# Editing a nanobody against a fly phytoene/squalene synthetase

The target is a phytoene/squalene synthetase from Diptera, possibly a single domain of the full protein. Its binding site spans several helices and a loop, mixing charged side chains with hydrophobic patches.

Target sequence: MRLKFWEEAVDKIFSSKDVPIPEHPIAIELKNTTKECSLSKMYFHRLVKARRRFGNVSFLTVKELEDYAEQTNSSVYYLLLEAAGVKNIHADHAVSHLGKAQGISNIIRSLPYQRRNAIIPIPQETLLKHGVSQERIYRDQEKDKGVENCVFEIATIAHQHLAKARSLRDKIPQDCLQILLPAVAIDRYLERLRRANFHPSAKSVQKRDALLPLVLKWNRMRSKF

Starting nanobody, 122 residues: QVQLVESGGGSVQAGGSLRLSCAASGSIFSDYSMGWYRQAPGKQRELVAAIAPSGTPIYADFVKGRFTISRDNAKNTVYLQMNSLKPEDTAVYYCKAQPPATAAGPEQYSYWGQGTQVTVSS

Co-folded model of the target and the binder:
């Protein structure tokens, strides 16, 4: 019900016709924003649609994982670029990759909190490649070499997307560099994960990054990400 | 709503071949990942092979090139060609239809068939 409400609300908010919108604070603010900014309805539908999953997310291939990450995470960054008035193909490519890196990192971060009977969000092709069954992950045998190799593989993919986003730094307008600052947080997470031998349940990985606010401020002052 | 009907199971001597078929009715088949799972008595259900909408297949390691999965989107059917069958391949084989991870609403549901028995005798 709540998700269907937002699907219909998004259509009404972006309608060229003067139709009534729901009397919800968020819907009203979004309609007002569409009057001031050229925002794409498609990205909002992607975000709403991605939230309709009733159970766990399931992937057959790495491609499916990457597509999911783009639709759920890159769409937020595309909206931020639109709100900032940035129309630049290199910025679009950078946030596409940033969103993929963020989404895959979030999947890794979620692994310690999976319920016993939940579907593991690691792609089935990755699990098969490393001889891992879902039962092995549920039983907290995270030091199993197969499990480490699965996490290493998808963390490598996240890192590759992050590196690609960062490689575009010099081609991106100055006024959107702050939108890409989350790259710093992702990089620090992936490094902690690497140091913990790709065990996302390790305390060093789960701990709050106490220095992150300072590091973010410093990179913002340098116009870097 | 999607309904899956498996066929092609039966008994065969070791070294023999069988071809399983899974016909899907109803919804959009072409966007689904299709897969074959098996369950032997007293064991957990395990993936045998799956095929993405793109046609990209994946196989369990125990397949070792003996099985081939394919799909015919025009017929809404997925096939599992099983060659060089071994007694340890004896199980109930299930077809699964899985929507894209980005699917929403009624389109999110995975569907299972009823299963077909495969028996490989020594």
């Amino acid at each position: 019900m709540r998700l269907k409400f937002w699907e219909e609300a998004v259509d009404k908010i972006f309608s060229s016709k003067d139709v009534p919108i729901p009397e919800h604070p968020i819907a009203i603010e979004l309609k007002n924003t569409t009057k001031e900014c050229s925002l794409s309805k498609m990205y909002f539908h992607r975000l709403v649609k991605a939230r309709r999953r009733f159970g766990n997310v399931s992937f057959l291939t790495v491609k499916e994982l990457e597509d999911y990450a783009e639709q759920t995470n890159s769409s937020v960054y595309y909206l931020l670029l639109e709100a900032a008035g940035v129309k630049n193909i290199h910025a679009d490519h950078a946030v596409s990759h940033l969103g993929k890196a963020q989404g895959i990192s979030n999947i890794i971060r979620s692994l310690p909190y999976q319920r016993r009977n939940a579907i593991i969000p690691i792609p089935q092709e990755t699990l098969l490649k490393h001889g891992v069954s879902q039962e092995r992950i549920y039983r907290d045998q995270e030091k199993d070499k197969g499990v480490e190799n699965c996490v290493f593989e998808i963390a490598t993919i996240a890192h590759q997307h992050l590196a690609k986003a960062r490689s575009l730094r010099d081609k991106i307008p100055q006024d959107c560099l702050q939108i890409l600052l989350p790259a710093v947080a992702i990089d620090r997470y992936l490094e902690r994960l690497r140091r913990a031998n790709f065990h996302p349940s390790a305390k060093s990985v789960q701990k709050r990054d106490a220095l992150l606010p300072l590091v973010l401020k410093w990179n913002r002052m340098r116009s870097k990400f | 709503q999607v309904q899956l009907v498996e066929s092609g199971g039966g008994s065969v001597q070791a070294g023999g071949s069988l071809r399983l078929s899974c016909a899907a009715s109803g919804s959009i088949f072409s966007d689904y990942s299709m897969g074959w799972y098996r369950q032997a008595p007293g064991k957990q259900r395990e993936l045998v092979a799956a095929i993405a909408p793109s046609g990209t297949p994946i196989y369990a390691d125990f397949v070792k090139g003996r099985f081939t999965i394919s799909r015919d989107n025009a017929k809404n059917t997925v096939y599992l060609q099983m060659n060089s069958l071994k007694p340890e391949d004896t199980a109930v084989y299930y077809c699964k239809a899985q929507p894209p991870a980005t699917a929403a609403g009624p389109e999110q549901y995975s569907y299972w068939g009823q299963g077909t028995q495969v028996t490989v005798s020594s």

All structures and binding outcomes here are computed predictions, with nothing measured in an assay. Numbering runs sequentially along each chain.

At the start, the binder's CDR1 loop hydrogen-bonds to target E64, CDR2 rests on the patch around target L60 and L128, and CDR3 reaches across target residues from K49 to Q71. Each mutant edits the best binder so far, called the parent.

## 1. Q98G+A103Q+Y109A

Q: Is Q98G+A103Q+Y109A predicted to bind better than the parent, worse, or the same?

A: Worse, so the parent stays. In its CDR3, Q98 hydrogen-bonds to target S58, A103 grazes target K49 and R53, and Y109 has no lasting contact. The mutant cannot be placed reliably, so contacts cannot explain the loss.

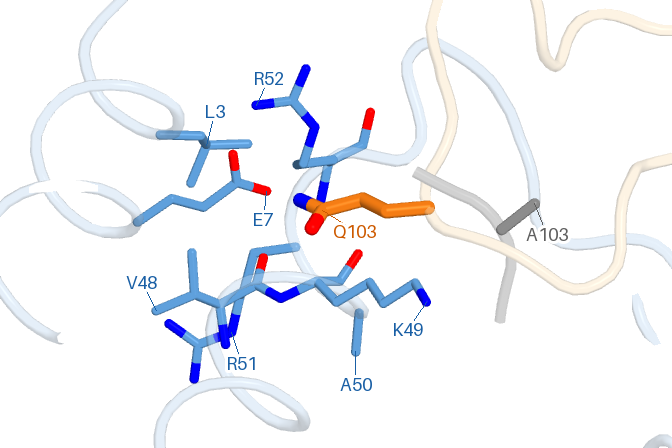
A103Q overlaid on the parent's pose near target K49 and R52, with the old side chain gray, the new one orange and target residues blue. Here and below, any dashes link polar atoms that lie close in one sampled model; the text follows the consensus of the predictions, so the two can differ.

## 2. S33N+A103Q+G105T

Q: Is S33N+A103Q+G105T a favourable change for predicted binding?

A: Yes, favourable, and all three edits carry forward. In CDR1, N33 keeps serine's hydrogen bond to target E64 and adds packing against target L60. In CDR3, Q103 bonds through its backbone to target R53, while T105 makes no consistent contact.

Binder P100 and A101 also engage target E64, and framework L47 reaches target Q124, though binder T102 leaves target Q71. A firmer hold around E64 may explain the gain, but no single edit can take credit.

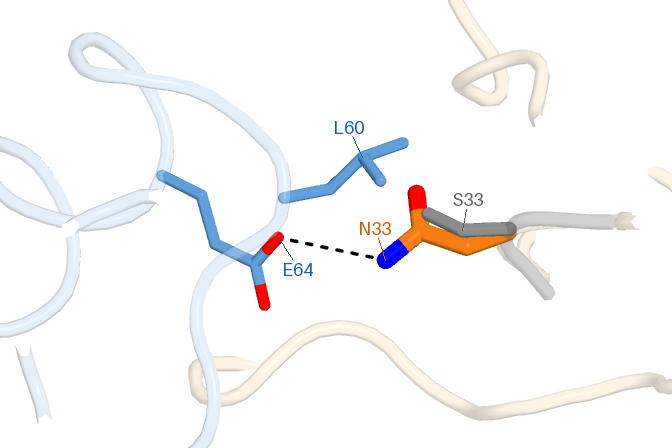
S33N beside target L60 and E64.

## 3. P100R+A101H+T102H

Q: Which way does P100R+A101H+T102H move predicted binding?

A: Downward, and the parent stays. Binder P100 packs against target E64, whereas R100 puts a positive charge near target R53, probably repelling it. The CDR3 histidines leave the surface around target Y68 for target R52, R53, N56 and I119. The binder shifts, and its N33 loses the bond to target E64.

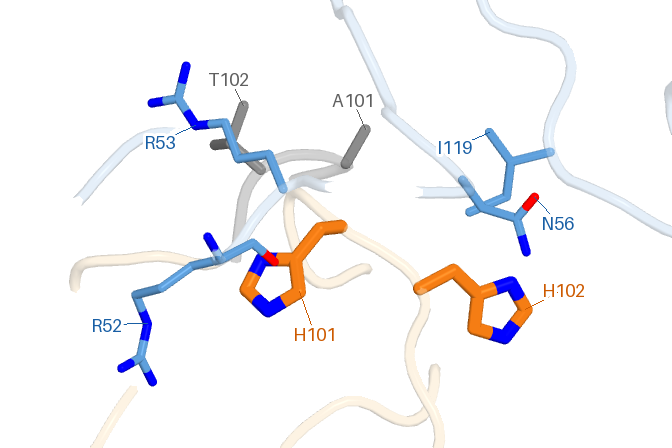
A101H+T102H near target R52, R53, N56 and I119, with the parent overlaid on the mutant's pose.

## 4. A104S

Q: Is A104S expected to make the binder less sticky?

A: No, about equally sticky, so alanine stays. Either side chain at this CDR3 position rests against target K49, and the added hydroxyl gains no hydrogen bond. A new bond between binder Q44 and target E135 brings no evident benefit.

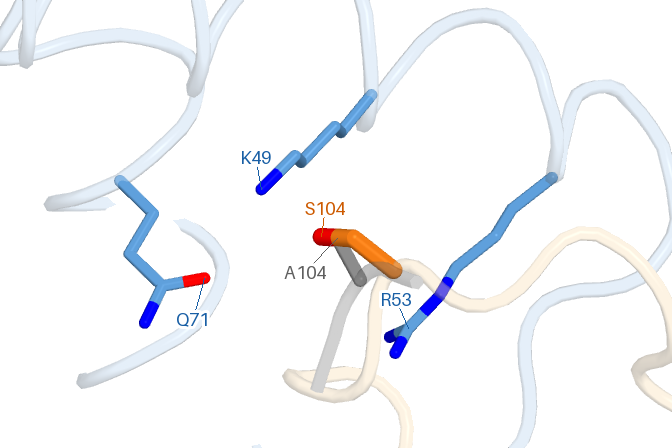
A104S with target K49, R53 and Q71.

## 5. P99L

Q: Is modelled binding with P99L better, worse, or the same?

A: Better, and L99 joins the parent. Like proline, leucine only brushes target E64. The gains lie further along CDR3, where T102 meets target Q71 and T105 meets target R52. Removing proline's backbone constraint may let the loop settle more comfortably.

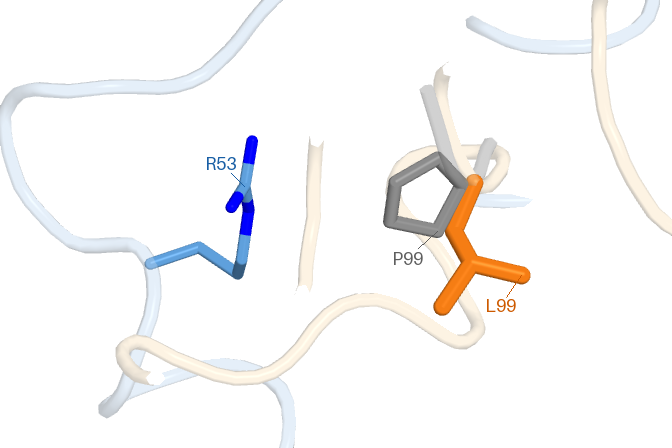
P99L near target R53.

## 6. N33S

Q: Does the prediction count N33S as favourable?

A: No, strongly unfavourable, so N33 stays. Serine loses the bond to target E64 and hardly reaches target L60. CDR3 gains backbone bonds to target R53 but gives up contacts with target R52, S58 and Q71. Serine does bond to E64 in the starting design, so asparagine's extra reach seems to matter with the edited CDR3.

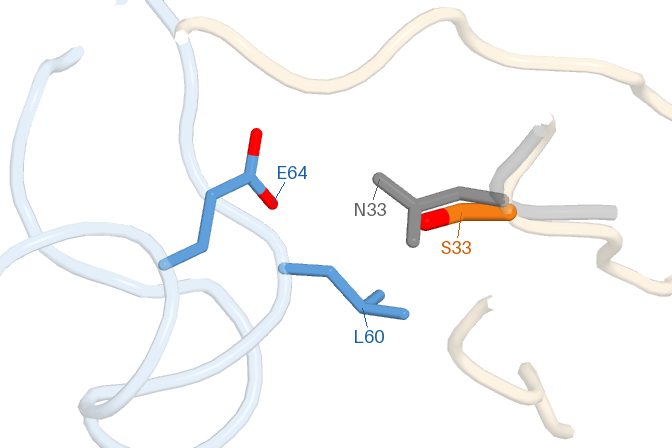
N33S beside target L60 and E64.

## 7. I51L+I58F+Y109R

Q: In which direction does I51L+I58F+Y109R take computed binding?

A: Sharply downward, and the parent stays. In CDR2, I58 fits against target L60, Q124, E125 and L128. F58 trades Q124 and L128 for target T61, suggesting that the flat ring fits poorly. Binder L51, like isoleucine, skims target L60, and binder R109 scarcely meets target N56. CDR3 also loses contacts with target Y68 and Q71. This mutant alone cannot apportion blame.

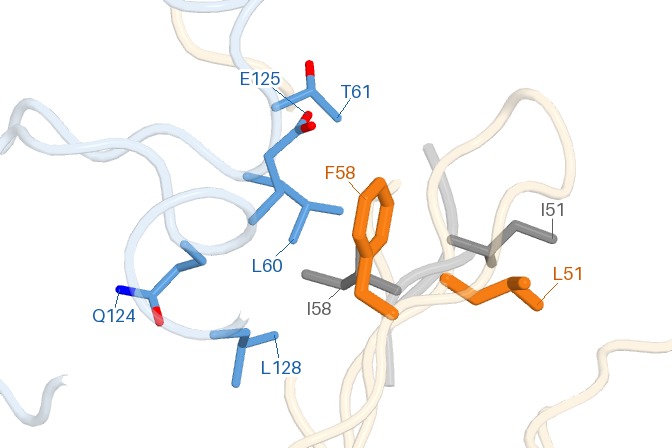
I51L+I58F with target L60, T61, Q124, E125 and L128.

## 8. T102N

Q: Does T102N make the binder less sticky in the prediction?

A: Yes, much less sticky, so T102 stays. This CDR3 threonine nestles against target D67, Y68 and Q71, with its backbone bonded to Q71. Asparagine swaps all that for a backbone bond to target R53, and binder P100 leaves target E64. Threonine's compact, methyl-bearing shape probably suits this surface better than a polar amide.

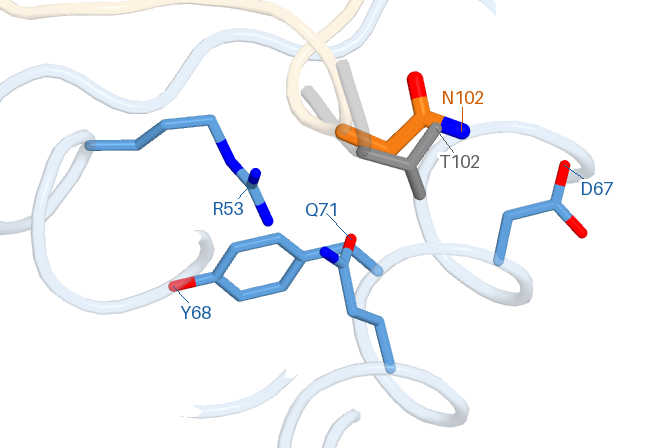
T102N with target R53, D67, Y68 and Q71.

## 9. L99V

Q: Is L99V predicted to be better than the parent, worse, or the same?

A: Far worse, so L99 stays. Leucine grazes target E64 and valine grazes target N56, but the whole binder moves. Its P100 loses target E64, and its T102 loses target D67 and the bond to target Q71. Valine branches close to the backbone and may, like proline, restrict the loop's shape.

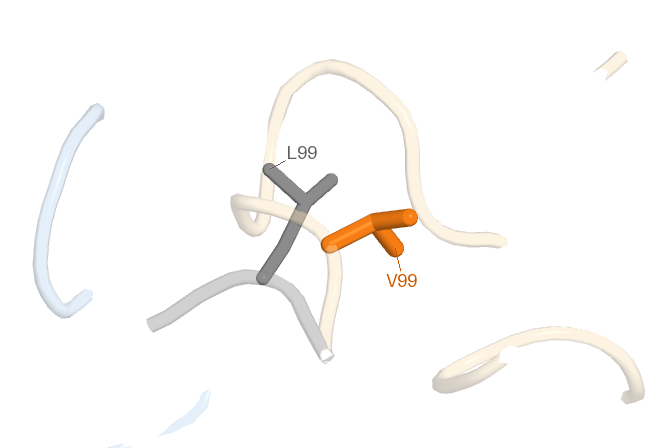
L99V, with the parent overlaid on the mutant's pose.

## 10. Y109R

Q: Is Y109R favourable for modelled binding?

A: Neutral, so Y109 stays. This CDR3 tyrosine has no regular partner, while arginine leans on target N56 without apparent benefit. That points to the CDR2 edits as the likelier trouble in mutant 7.

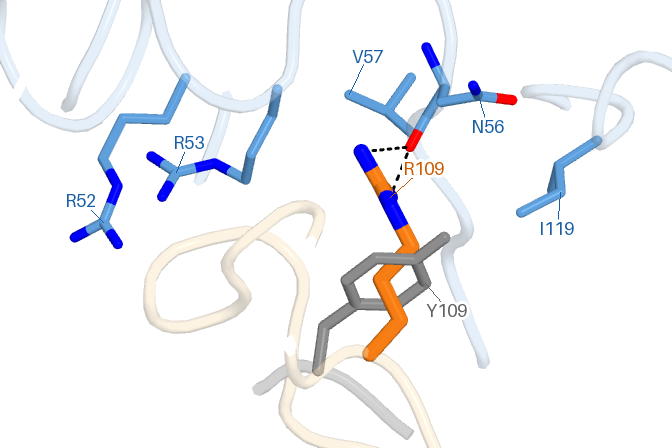
Y109R near target R52, R53 and N56.

## 11. P106D

Q: Which way does predicted binding go with P106D?

A: Upward, and D106 joins the parent. Proline at this CDR3 position simply rests on target R52. Aspartate forms a salt bridge with it, packs against target R2 and L3, and hydrogen-bonds to L3's backbone. A negative charge plausibly suits this arginine-rich corner.

The backbones of binder L99 and P100 now bond to target R53, and binder A101 reaches target V57. Binder Q98 releases target S58 and binder T105 leaves target R52, apparently affordable losses.

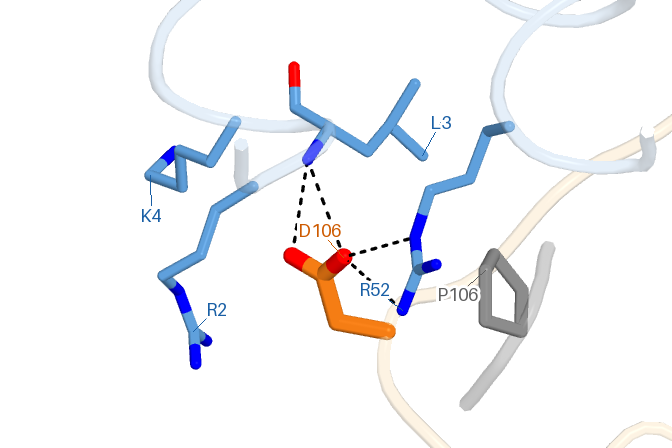
P106D with target R2, L3, K4 and R52.

## 12. I28T

Q: Is the binder predicted to become less sticky with I28T?

A: No, about as sticky as before, so I28 stays. Neither residue at this CDR1 position keeps contact with the target, which probably explains why the change in polarity matters so little.

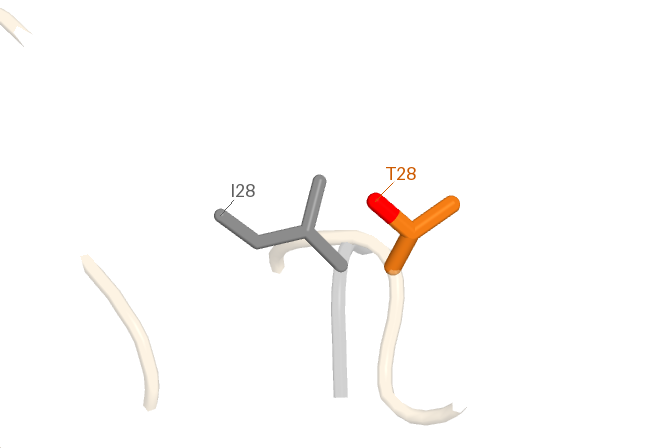
A close-up of binder edit I28T.

## 13. A101N

Q: Does A101N leave computed binding better, worse, or the same?

A: Far worse, so A101 stays. This CDR3 alanine tucks against target V57, F59 and Y68, with its backbone bonded to target E64. Asparagine keeps these contacts and adds hydrogen bonds to target R53, E64 and the S58 backbone, so the contacts do not explain the loss. Perhaps crowding an amide in here, and stripping its water, costs more than the bonds repay.

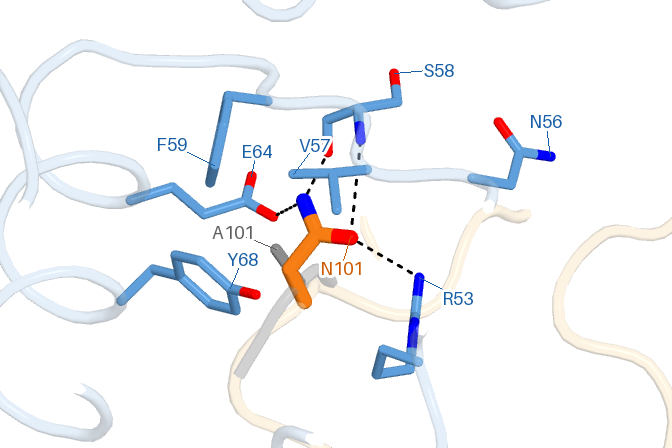
A101N among target R53, V57, S58, F59, E64 and Y68.

## 14. A52L

Q: Is A52L expected to be favourable for binding?

A: No, unfavourable, so A52 stays. In CDR2, alanine only skims target L60, while leucine presses against target L60 and T61. CDR3 gains contacts with target E64 and R52, but binder N33 loses its bond to E64, and binder I58 loses target Q124 and E125. The extra bulk may push these neighbours off their partners.

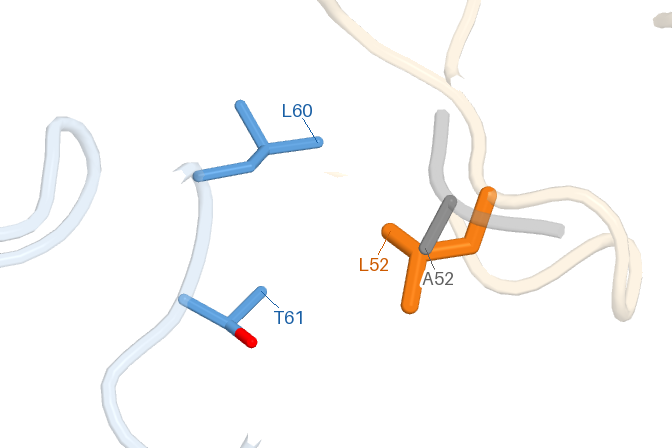
A52L beside target L60 and T61.

## 15. Y59V+A101R+Q103Y

Q: In which direction does Y59V+A101R+Q103Y move predicted binding?

A: Steeply downward, and the parent stays. Its CDR2 Y59 brushes target L128, its A101 sits against target V57, F59 and Y68, and its Q103 backbone bonds to target R53. The mutant has no trustworthy placement from which to read new contacts. Arginine may be too large for position 101, but its effect is not isolated.

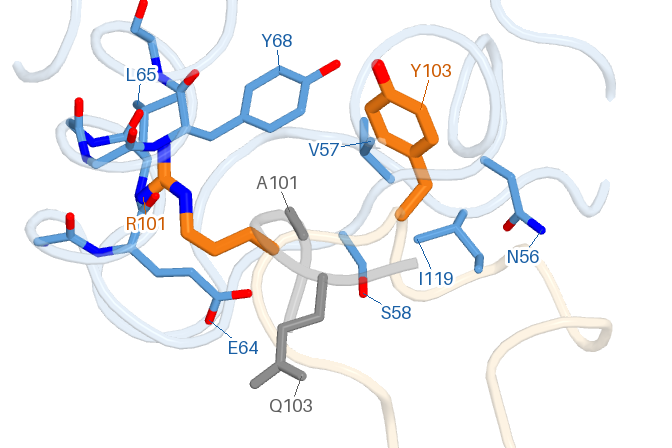
A101R+Q103Y overlaid on the parent's pose near target V57, E64 and Y68.

## What this target wants

The best design is mutant 11, carrying S33N+P99L+A103Q+G105T+P106D. It is predicted to bind far better than the start, with a confidently modelled interface.

Final sequence: QVQLVESGGGSVQAGGSLRLSCAASGSIFSDYNMGWYRQAPGKQRELVAAIAPSGTPIYADFVKGRFTISRDNAKNTVYLQMNSLKPEDTAVYYCKAQLPATQATDEQYSYWGQGTQVTVSS

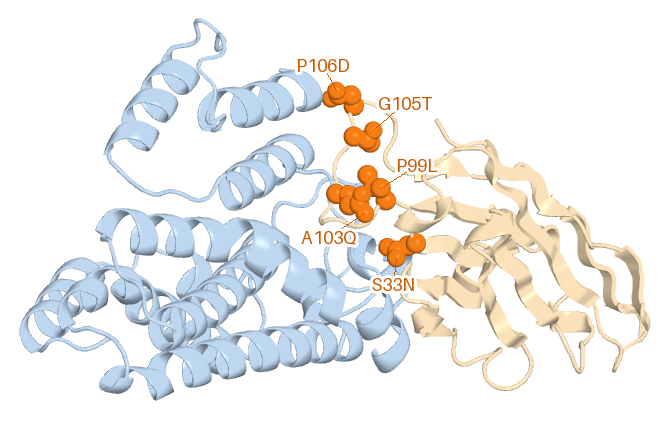
The final complex, with the target pale blue, the binder pale orange and side chains that differ from the start as orange spheres.

The predictions favour asparagine at binder position 33, spanning target L60 and E64. Nearby, the aliphatic binder residues L47, A50 and I58 cover the surface around target L60, Q124 and L128.

In CDR3, they favour a small alanine at 101 against target F59 and Y68, threonine at 102 against target Y68 and Q71, and aspartate at 106 beside target R52. Leucine is preferred at 99, probably for loop shape. The backbone at binder positions 99, 100 and 103 holds target R53, while 104 tolerates alanine or serine.

They disfavour serine at binder position 33, leucine at 52, valine at 99, and asparagine at 101 or 102. An aromatic ring at 58 and a positive charge at 100 are also suspect, though tested only alongside other edits. Extra contacts alone do not ensure better predicted binding here, and the predictions seem to favour side chains that leave the binder's A101 and T102 comfortably seated.